The target is a bacterial protein annotated as a conserved domain protein, and the binder is a minibinder of 74 residues.

Target sequence: MHLPVFDRNQGNIAKAKSLKSQAEHNLTAQLVSLRAEILEAVKNFEAARDALMIDDPGQLDAARKVRDKIRAAYELGGKPLIDVLDAQRAYRETFRLHIASRSSYWHSLYALNAAIGKQVLR

Starting binder sequence: SDDDEEELLAIFQETFNIGVEVIMSEISKGNKEKARENLALLKEFAKENEDTMTPEVKREVSSKIKNLSEKLSQ

Predicted starting complex, target first:
Amino acid sequence: MHLPVFDRNQGNIAKAKSLKSQAEHNLTAQLVSLRAEILEAVKNFEAARDALMIDDPGQLDAARKVRDKIRAAYELGGKPLIDVLDAQRAYRETFRLHIASRSSYWHSLYALNAAIGKQVLR
Amino acid sequence: SDDDEEELLAIFQETFNIGVEVIMSEISKGNKEKARENLALLKEFAKENEDTMTPEVKREVSSKIKNLSEKLSQ
């Protein structure tokens, strides 16, 4: 029954507990960071989806309808060429915005999948 | 996508051809001043859409503009 034997075992146990606690803290911090990354990716995806689903169909259809009305009025002799060209410029710009929204949607979906892949340890 | 680029090109070609038809009609009616004004507008429109055009369409557009310009020089 010697203090030196007791002291040696207690020192090794205390070091092992400290190393375990440090590893557990590091893992928890990594999990919190990963969860925050996923939640941000979900938020960004939902925003891009809502922009695509709410904005684009109505805006593109309205621009197309305005263009078609102006072309019809031209064919009846009621509109100068500049009005036809201007309506086409507006439709083309709206179509380009639609393409950009679809690209933003796919980028946000890719970012979400990448964040999920980090969680699965891949 | 390729479908989006094809749609943009089709939209340009349809409108450009309407412009050519308008100018040809004005020439045939003797409205050359109006035809020159509309040709200037059509040239600017084509320039704005160059990024949409294929090399083949660019050649077609240039040829049609040249033909209209020649008719208006007489």

The site is helical. On the target it comprises the aromatic residues Y74, Y91 and F95, the aliphatic residues L81, I82, V84, L85 and I99, the polar Q88, and the arginines R67, R71, R89, R92, R96 and R102. The binder meets it with its first two helices. All structures and outcomes here are computed, and none has been checked by experiment. Each candidate makes one change to the current lead, initially the starting binder, and is compared with that lead.

The first candidate changes T to D at position 52 in helix 2, where threonine hydrogen-bonds to target R92. Bearing this substitution, the binder is predicted to bind with about the same strength, and the lead is unchanged. The aspartate forms salt bridges with target R92 and R96, while binder D51 loses its bridges to the same pair. The charge pairing appears simply to move along by one residue.

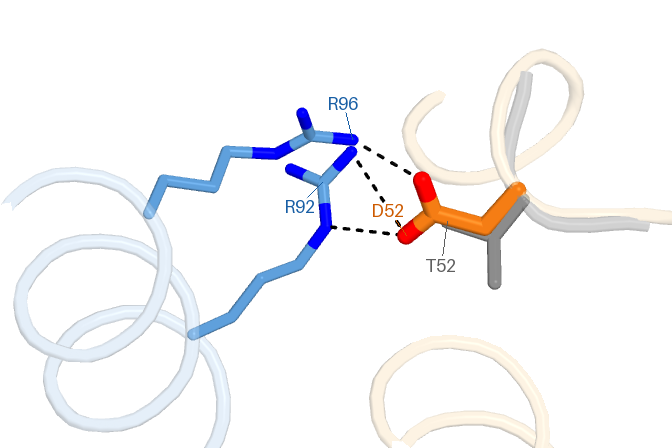
T to D at position 52 near target R92 and R96, with the old side chain in gray, the new one in orange and target residues in blue. Dashes in these pictures mark polar contacts in a single prediction; the text goes by what most predictions agree on, which may be fewer bonds.

The next candidate changes V to F at position 22 in helix 1, where valine rests against target Y74 and L81. With phenylalanine included, the binder is expected to track the current lead closely, and the change is not kept. The ring lies against the same two residues, so its extra bulk seems to be tolerated without finding a new partner.

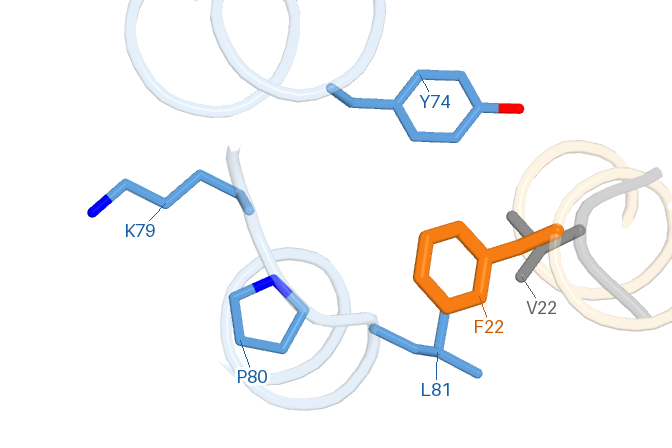
V to F at position 22, with target Y74, K79, P80 and L81.

Also in helix 1, F12 only grazes target Q88, and a candidate changes F to Y at position 12. Versus the current lead, this variant is predicted to be the weaker binder and is set aside. Tyrosine makes equally slight contact with Q88, but binder I11 loses its backbone hydrogen bond to that residue and binder F45 no longer lies against target R89. The added hydroxyl may disturb how the binder's helices sit together, an indirect effect that the contacts at position 12 cannot explain.

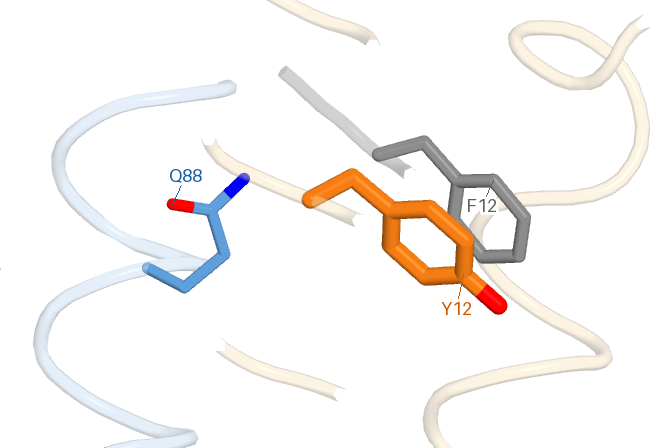
F to Y at position 12, with target Q88.

In helix 2, L41 leans on target I82, and a candidate changes L to K at position 41. In the prediction this seems to hurt binding, so leucine stays. Lysine still reaches I82, presumably through its hydrocarbon stem. A charge beside a nonpolar patch could be costly, but the contacts themselves show no loss to account for the result.

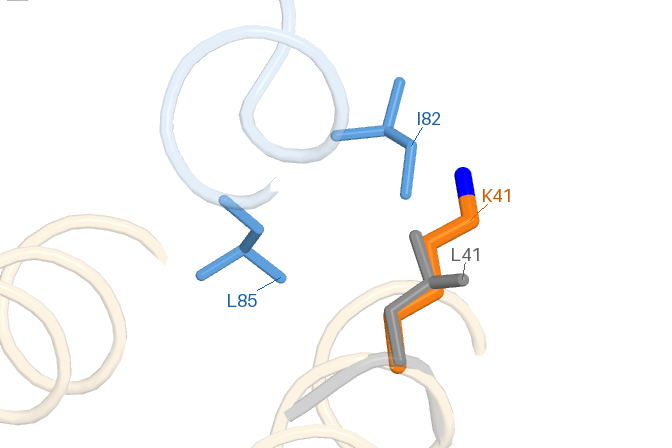
L to K at position 41, with target I82 and L85.

Another candidate changes G to N at position 19, a helix 1 glycine in marginal contact with target L81. It would seem that this leaves predicted affinity far lower, and it is discarded. No reliable bound arrangement emerges, so new contacts cannot be described. A plausible reading is that glycine lets the helix approach the target closely, leaving little room for a polar side chain.

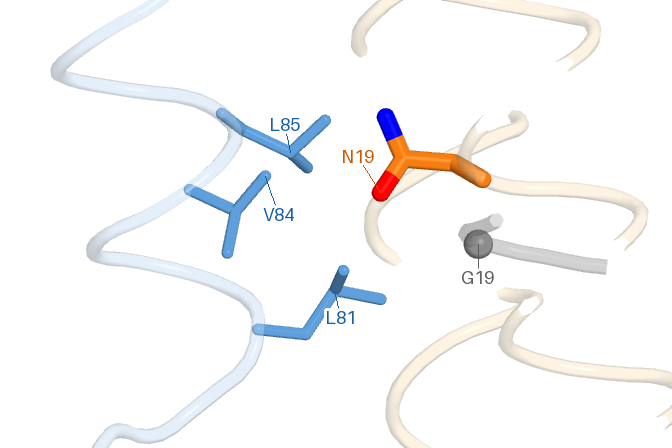
G to N at position 19, with target L81, V84 and L85.

Returning to the valine that touches target Y74 and L81, a candidate changes V to A at position 22. Modelled binding improves, and this candidate becomes the current lead. Alanine keeps the contact with L81 and gives up the one with Y74. Since the larger phenylalanine is neutral here, simple crowding is an unlikely explanation. Alanine favors helices more than either valine or phenylalanine does, and may help by steadying helix 1.

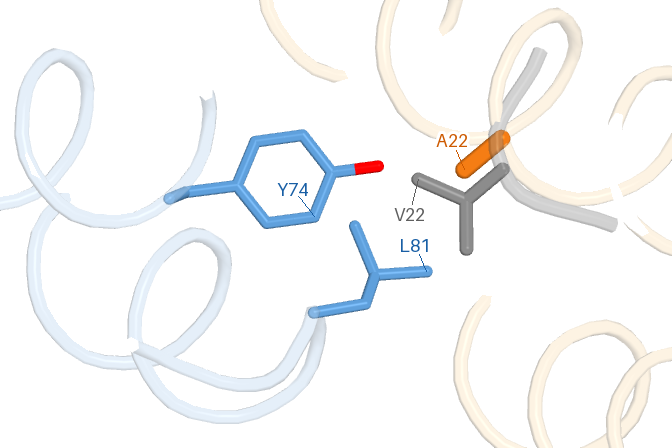
V to A at position 22, with target Y74 and L81.

On the lead carrying A22, a candidate changes L to Y at position 41, replacing the leucine that contacts target I82. Bearing tyrosine, the binder has much the same computed binding strength, and the lead stands. The ring takes over the contact with I82, and binder E48 gains packing against target R89. Either side chain apparently offers enough nonpolar surface for this spot.

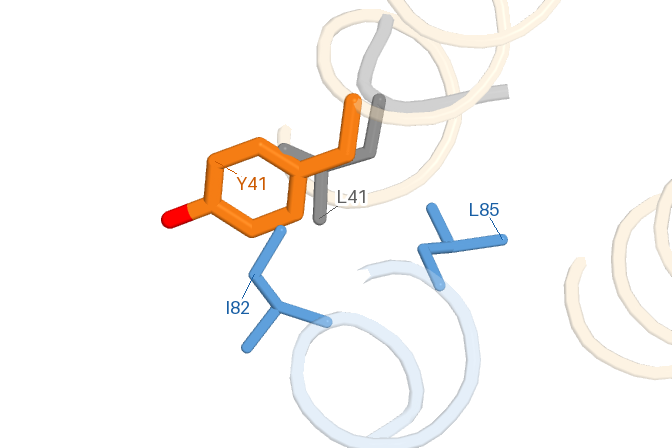
L to Y at position 41, with target I82 and L85.

The next candidate changes I to G at position 11 in helix 1. The isoleucine sits against target Q88 and Y91 and makes a backbone hydrogen bond to Q88. With glycine included, the binder is expected to outbind the current lead, and it becomes the new lead, carrying both A22 and G11. Glycine only brushes target R67, R71 and Q88, but its neighbors adjust. Binder E7 gains a hydrogen bond to target Y91, while binder I18 and D4 pick up packing on target V84 and F95, respectively, relative to the preceding lead. Binder E14 loses its packing against target R71. Removing the branched side chain probably lets the helix settle more favorably along the site, outweighing glycine's usual cost to helix stability.

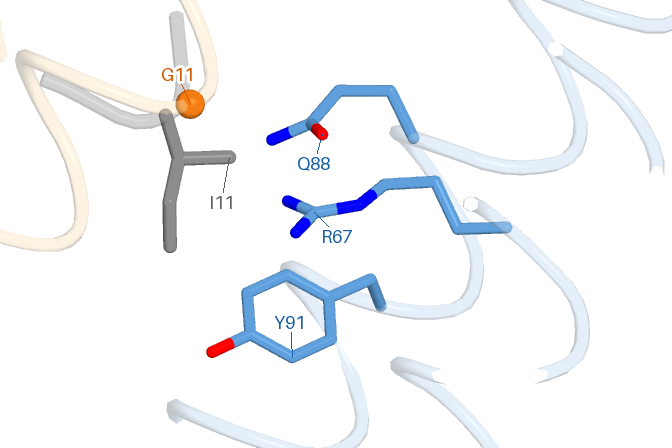
I to G at position 11, with target R67, Q88 and Y91.

One helical turn along, binder E14 still forms a salt bridge with target R71, and a candidate changes E to A at position 14. Versus the current lead, this variant is predicted to be an equally good binder and is not adopted. Alanine hardly reaches R71. The lost bridge may be worth little, as is common for charge pairs exposed to water.

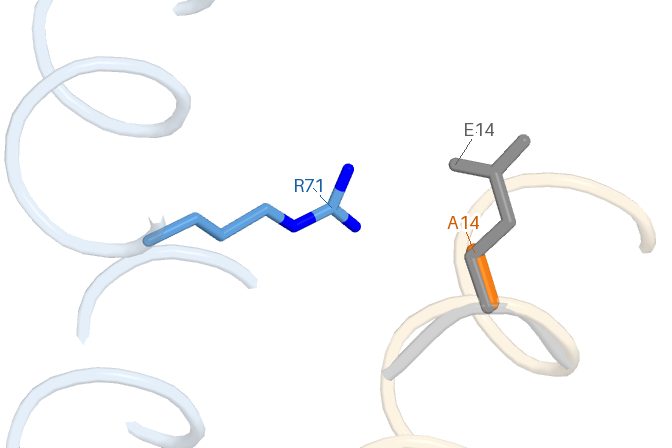
E to A at position 14, with target R71.

Near the start of helix 1, L8 lies against target F95, and a candidate changes L to K at position 8. This seems to hurt modelled binding severely, and leucine is retained. The binder shifts on the target, and the lysine ends up against target R96. Binder D4 leaves target F95, I99 and R102 to pack and pair with R96, and binder E7 forms a salt bridge with target R92. The leucine on the aromatic ring probably holds this end of the helix in register, and the new charge pairs do not appear to make up for it.

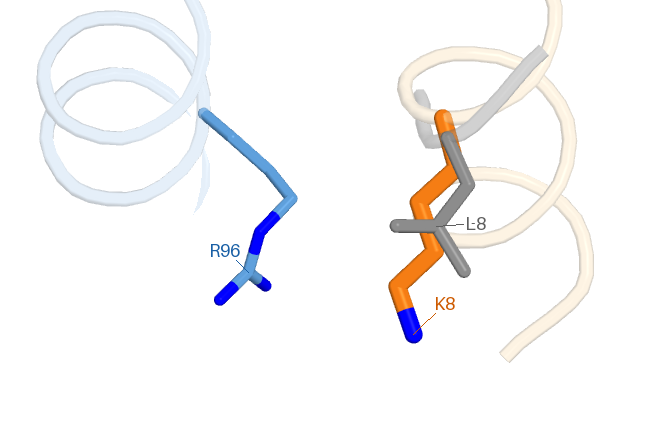
L to K at position 8, with target R96 and the old binder laid onto the new pose.

In the current lead, binder T52 makes only glancing contact with target R92 and R96. A candidate changes T to I at position 52. It would seem that this leaves predicted affinity about where it was, so threonine remains. Isoleucine has no consistent contact with the target. Together with the aspartate result, this suggests a peripheral position that accepts quite different chemistries.

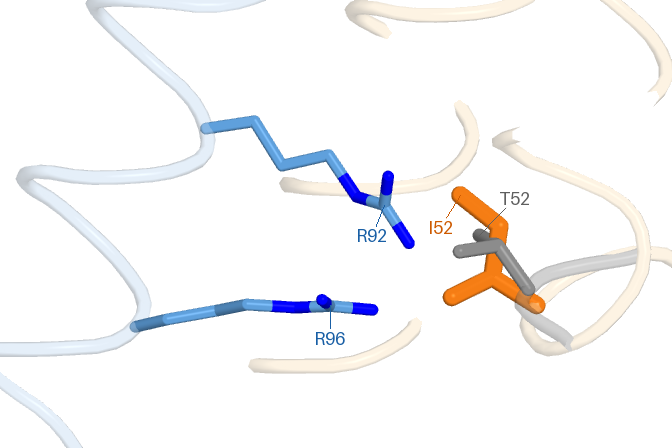
T to I at position 52, with target R92 and R96.

Another candidate changes D to Q at position 4 in helix 1, where aspartate touches target F95 and I99 and forms a salt bridge with target R102. Computed binding deteriorates, and the change is dropped. Glutamine preserves both packing contacts but, being neutral, cannot form the bridge. The negative charge is therefore the likely contribution of D4, although aspartate near a helix's amino terminus can also stabilize the helix itself.

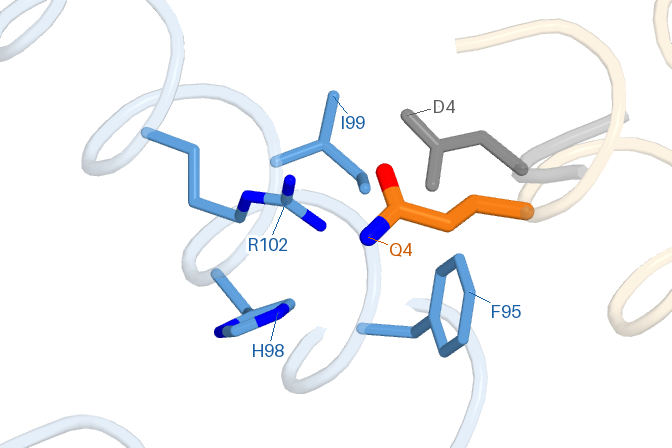
D to Q at position 4, with target F95, H98, I99 and R102.

In helix 2, D51 forms salt bridges with target R92 and R96, and a candidate changes D to N at position 51. Bearing asparagine, the binder is predicted to bind about as strongly as before, and the lead is unchanged. The neutral amide makes no lasting contact with the target. These bridges thus appear dispensable, perhaps because the flexible arginines are served about as well by water.

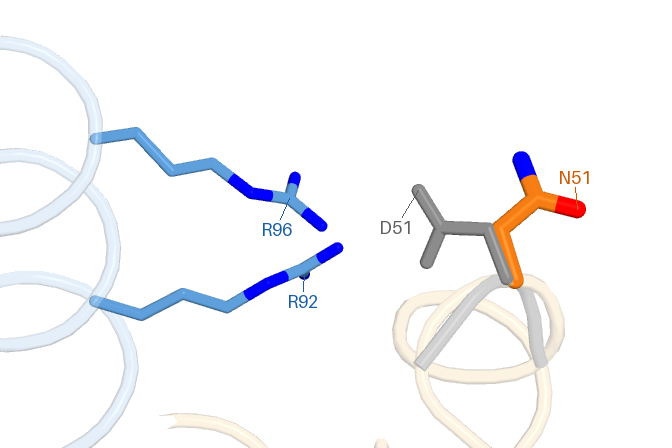
D to N at position 51, with target R92 and R96.

The next candidate changes F to V at position 45, where the helix 2 phenylalanine spans target L85, Q88 and R89. With valine included, the binder is expected to underperform the current lead by a wide margin, so phenylalanine stays. Valine reaches only L85. Helix 1 also adjusts: binder E7 loses its contacts with target Y91 and F95, binder L8 meets Y91, and binder G11 and E14 gain a backbone hydrogen bond and packing, respectively, with target R71. The large ring probably fills a central space that valine cannot, supporting the placement of both helices.

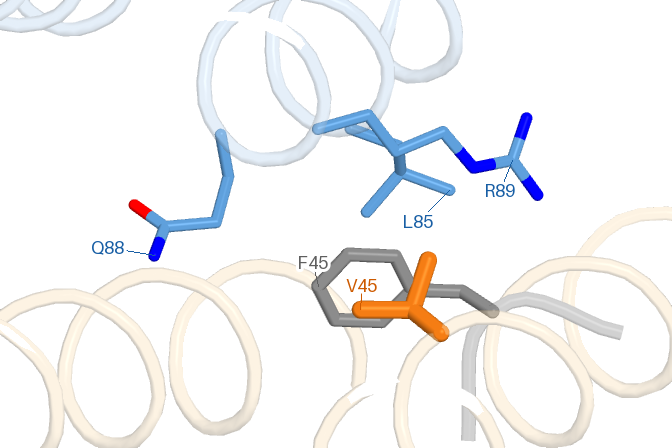
F to V at position 45, with target L85, Q88 and R89.

A further candidate changes E to D at position 14, shortening the side chain that pairs with target R71. This seems not to matter for predicted binding, and glutamate is kept. Aspartate retains the charge but scarcely reaches the arginine. As with alanine, the salt bridge disappears at no evident cost.

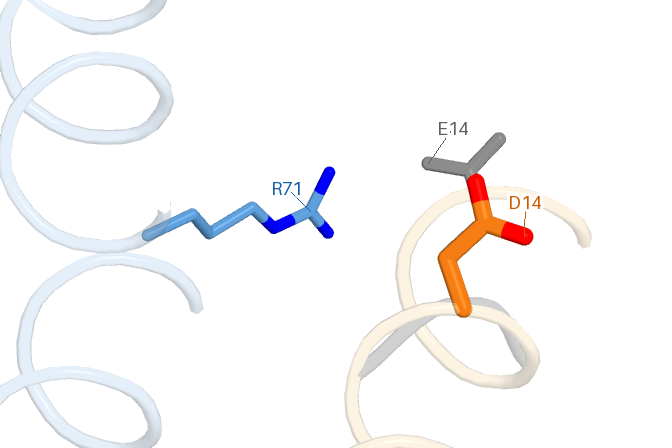
E to D at position 14, with target R71.

The change of L to K at position 41 is tried again, now alongside G11 and A22, with the leucine still resting on target I82. It would seem that it leaves modelled affinity roughly where it was, and the lead stands. Lysine again maintains contact with I82. The same change is unfavorable in the starting binder, and the contacts do not explain the difference. Any penalty for charge here may depend on the rest of the interface.

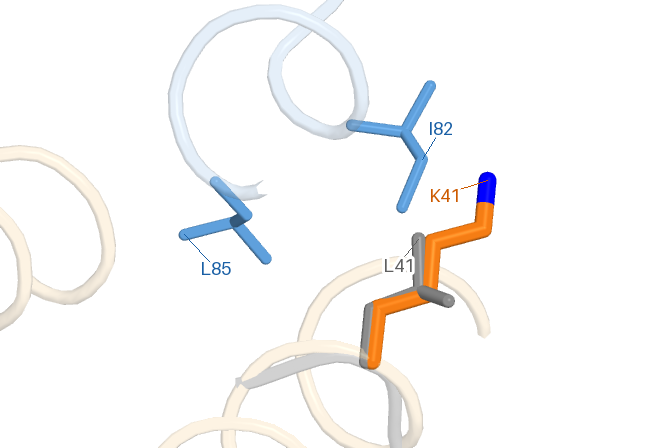
L to K at position 41 in the binder carrying G11 and A22, with target I82 and L85.

The best design overall carries two changes, V to A at position 22 and I to G at position 11. It is predicted to bind far better than the starting binder, and its interface is modelled with confidence.

Final binder sequence: SDDDEEELLAGFQETFNIGVEAIMSEISKGNKEKARENLALLKEFAKENEDTMTPEVKREVSSKIKNLSEKLSQ

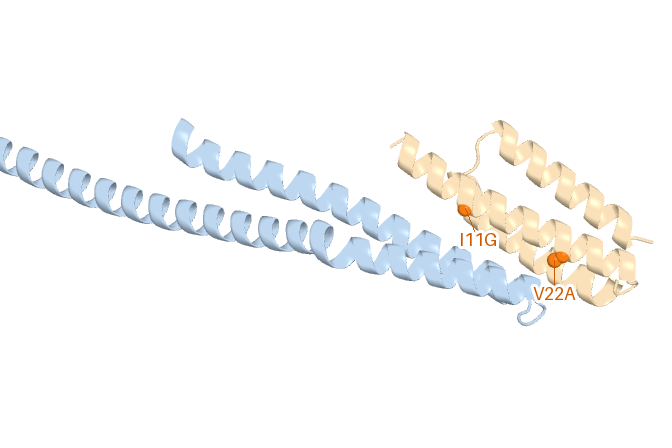
The whole final complex, with the target in pale blue, the binder in pale orange and the positions that differ from the start as orange spheres.

For this target, the predictions favor a binder anchored by a large aromatic side chain at position 45, across target L85, Q88 and R89, and a nonpolar leucine at position 8, against target F95. They also favor an acidic residue at position 4, paired with target R102. Along helix 1 they favor small residues, namely glycine at positions 11 and 19 and alanine at position 22. Binder T15 and I18 lie between these, with T15 hydrogen-bonding to target R71 and Q88 and I18 touching target R71, Y74 and V84, although neither is varied.

Positions 14, 51 and 52 tolerate the changes tried, so a salt bridge to this arginine-rich surface does not by itself imply a gain in predicted affinity. Position 41 accepts leucine or tyrosine against target I82, while lysine is less dependable. The predictions argue most strongly against shrinking F45, putting a positive charge at position 8 or placing asparagine at position 19, and also against neutralizing D4 or adding a hydroxyl to F12.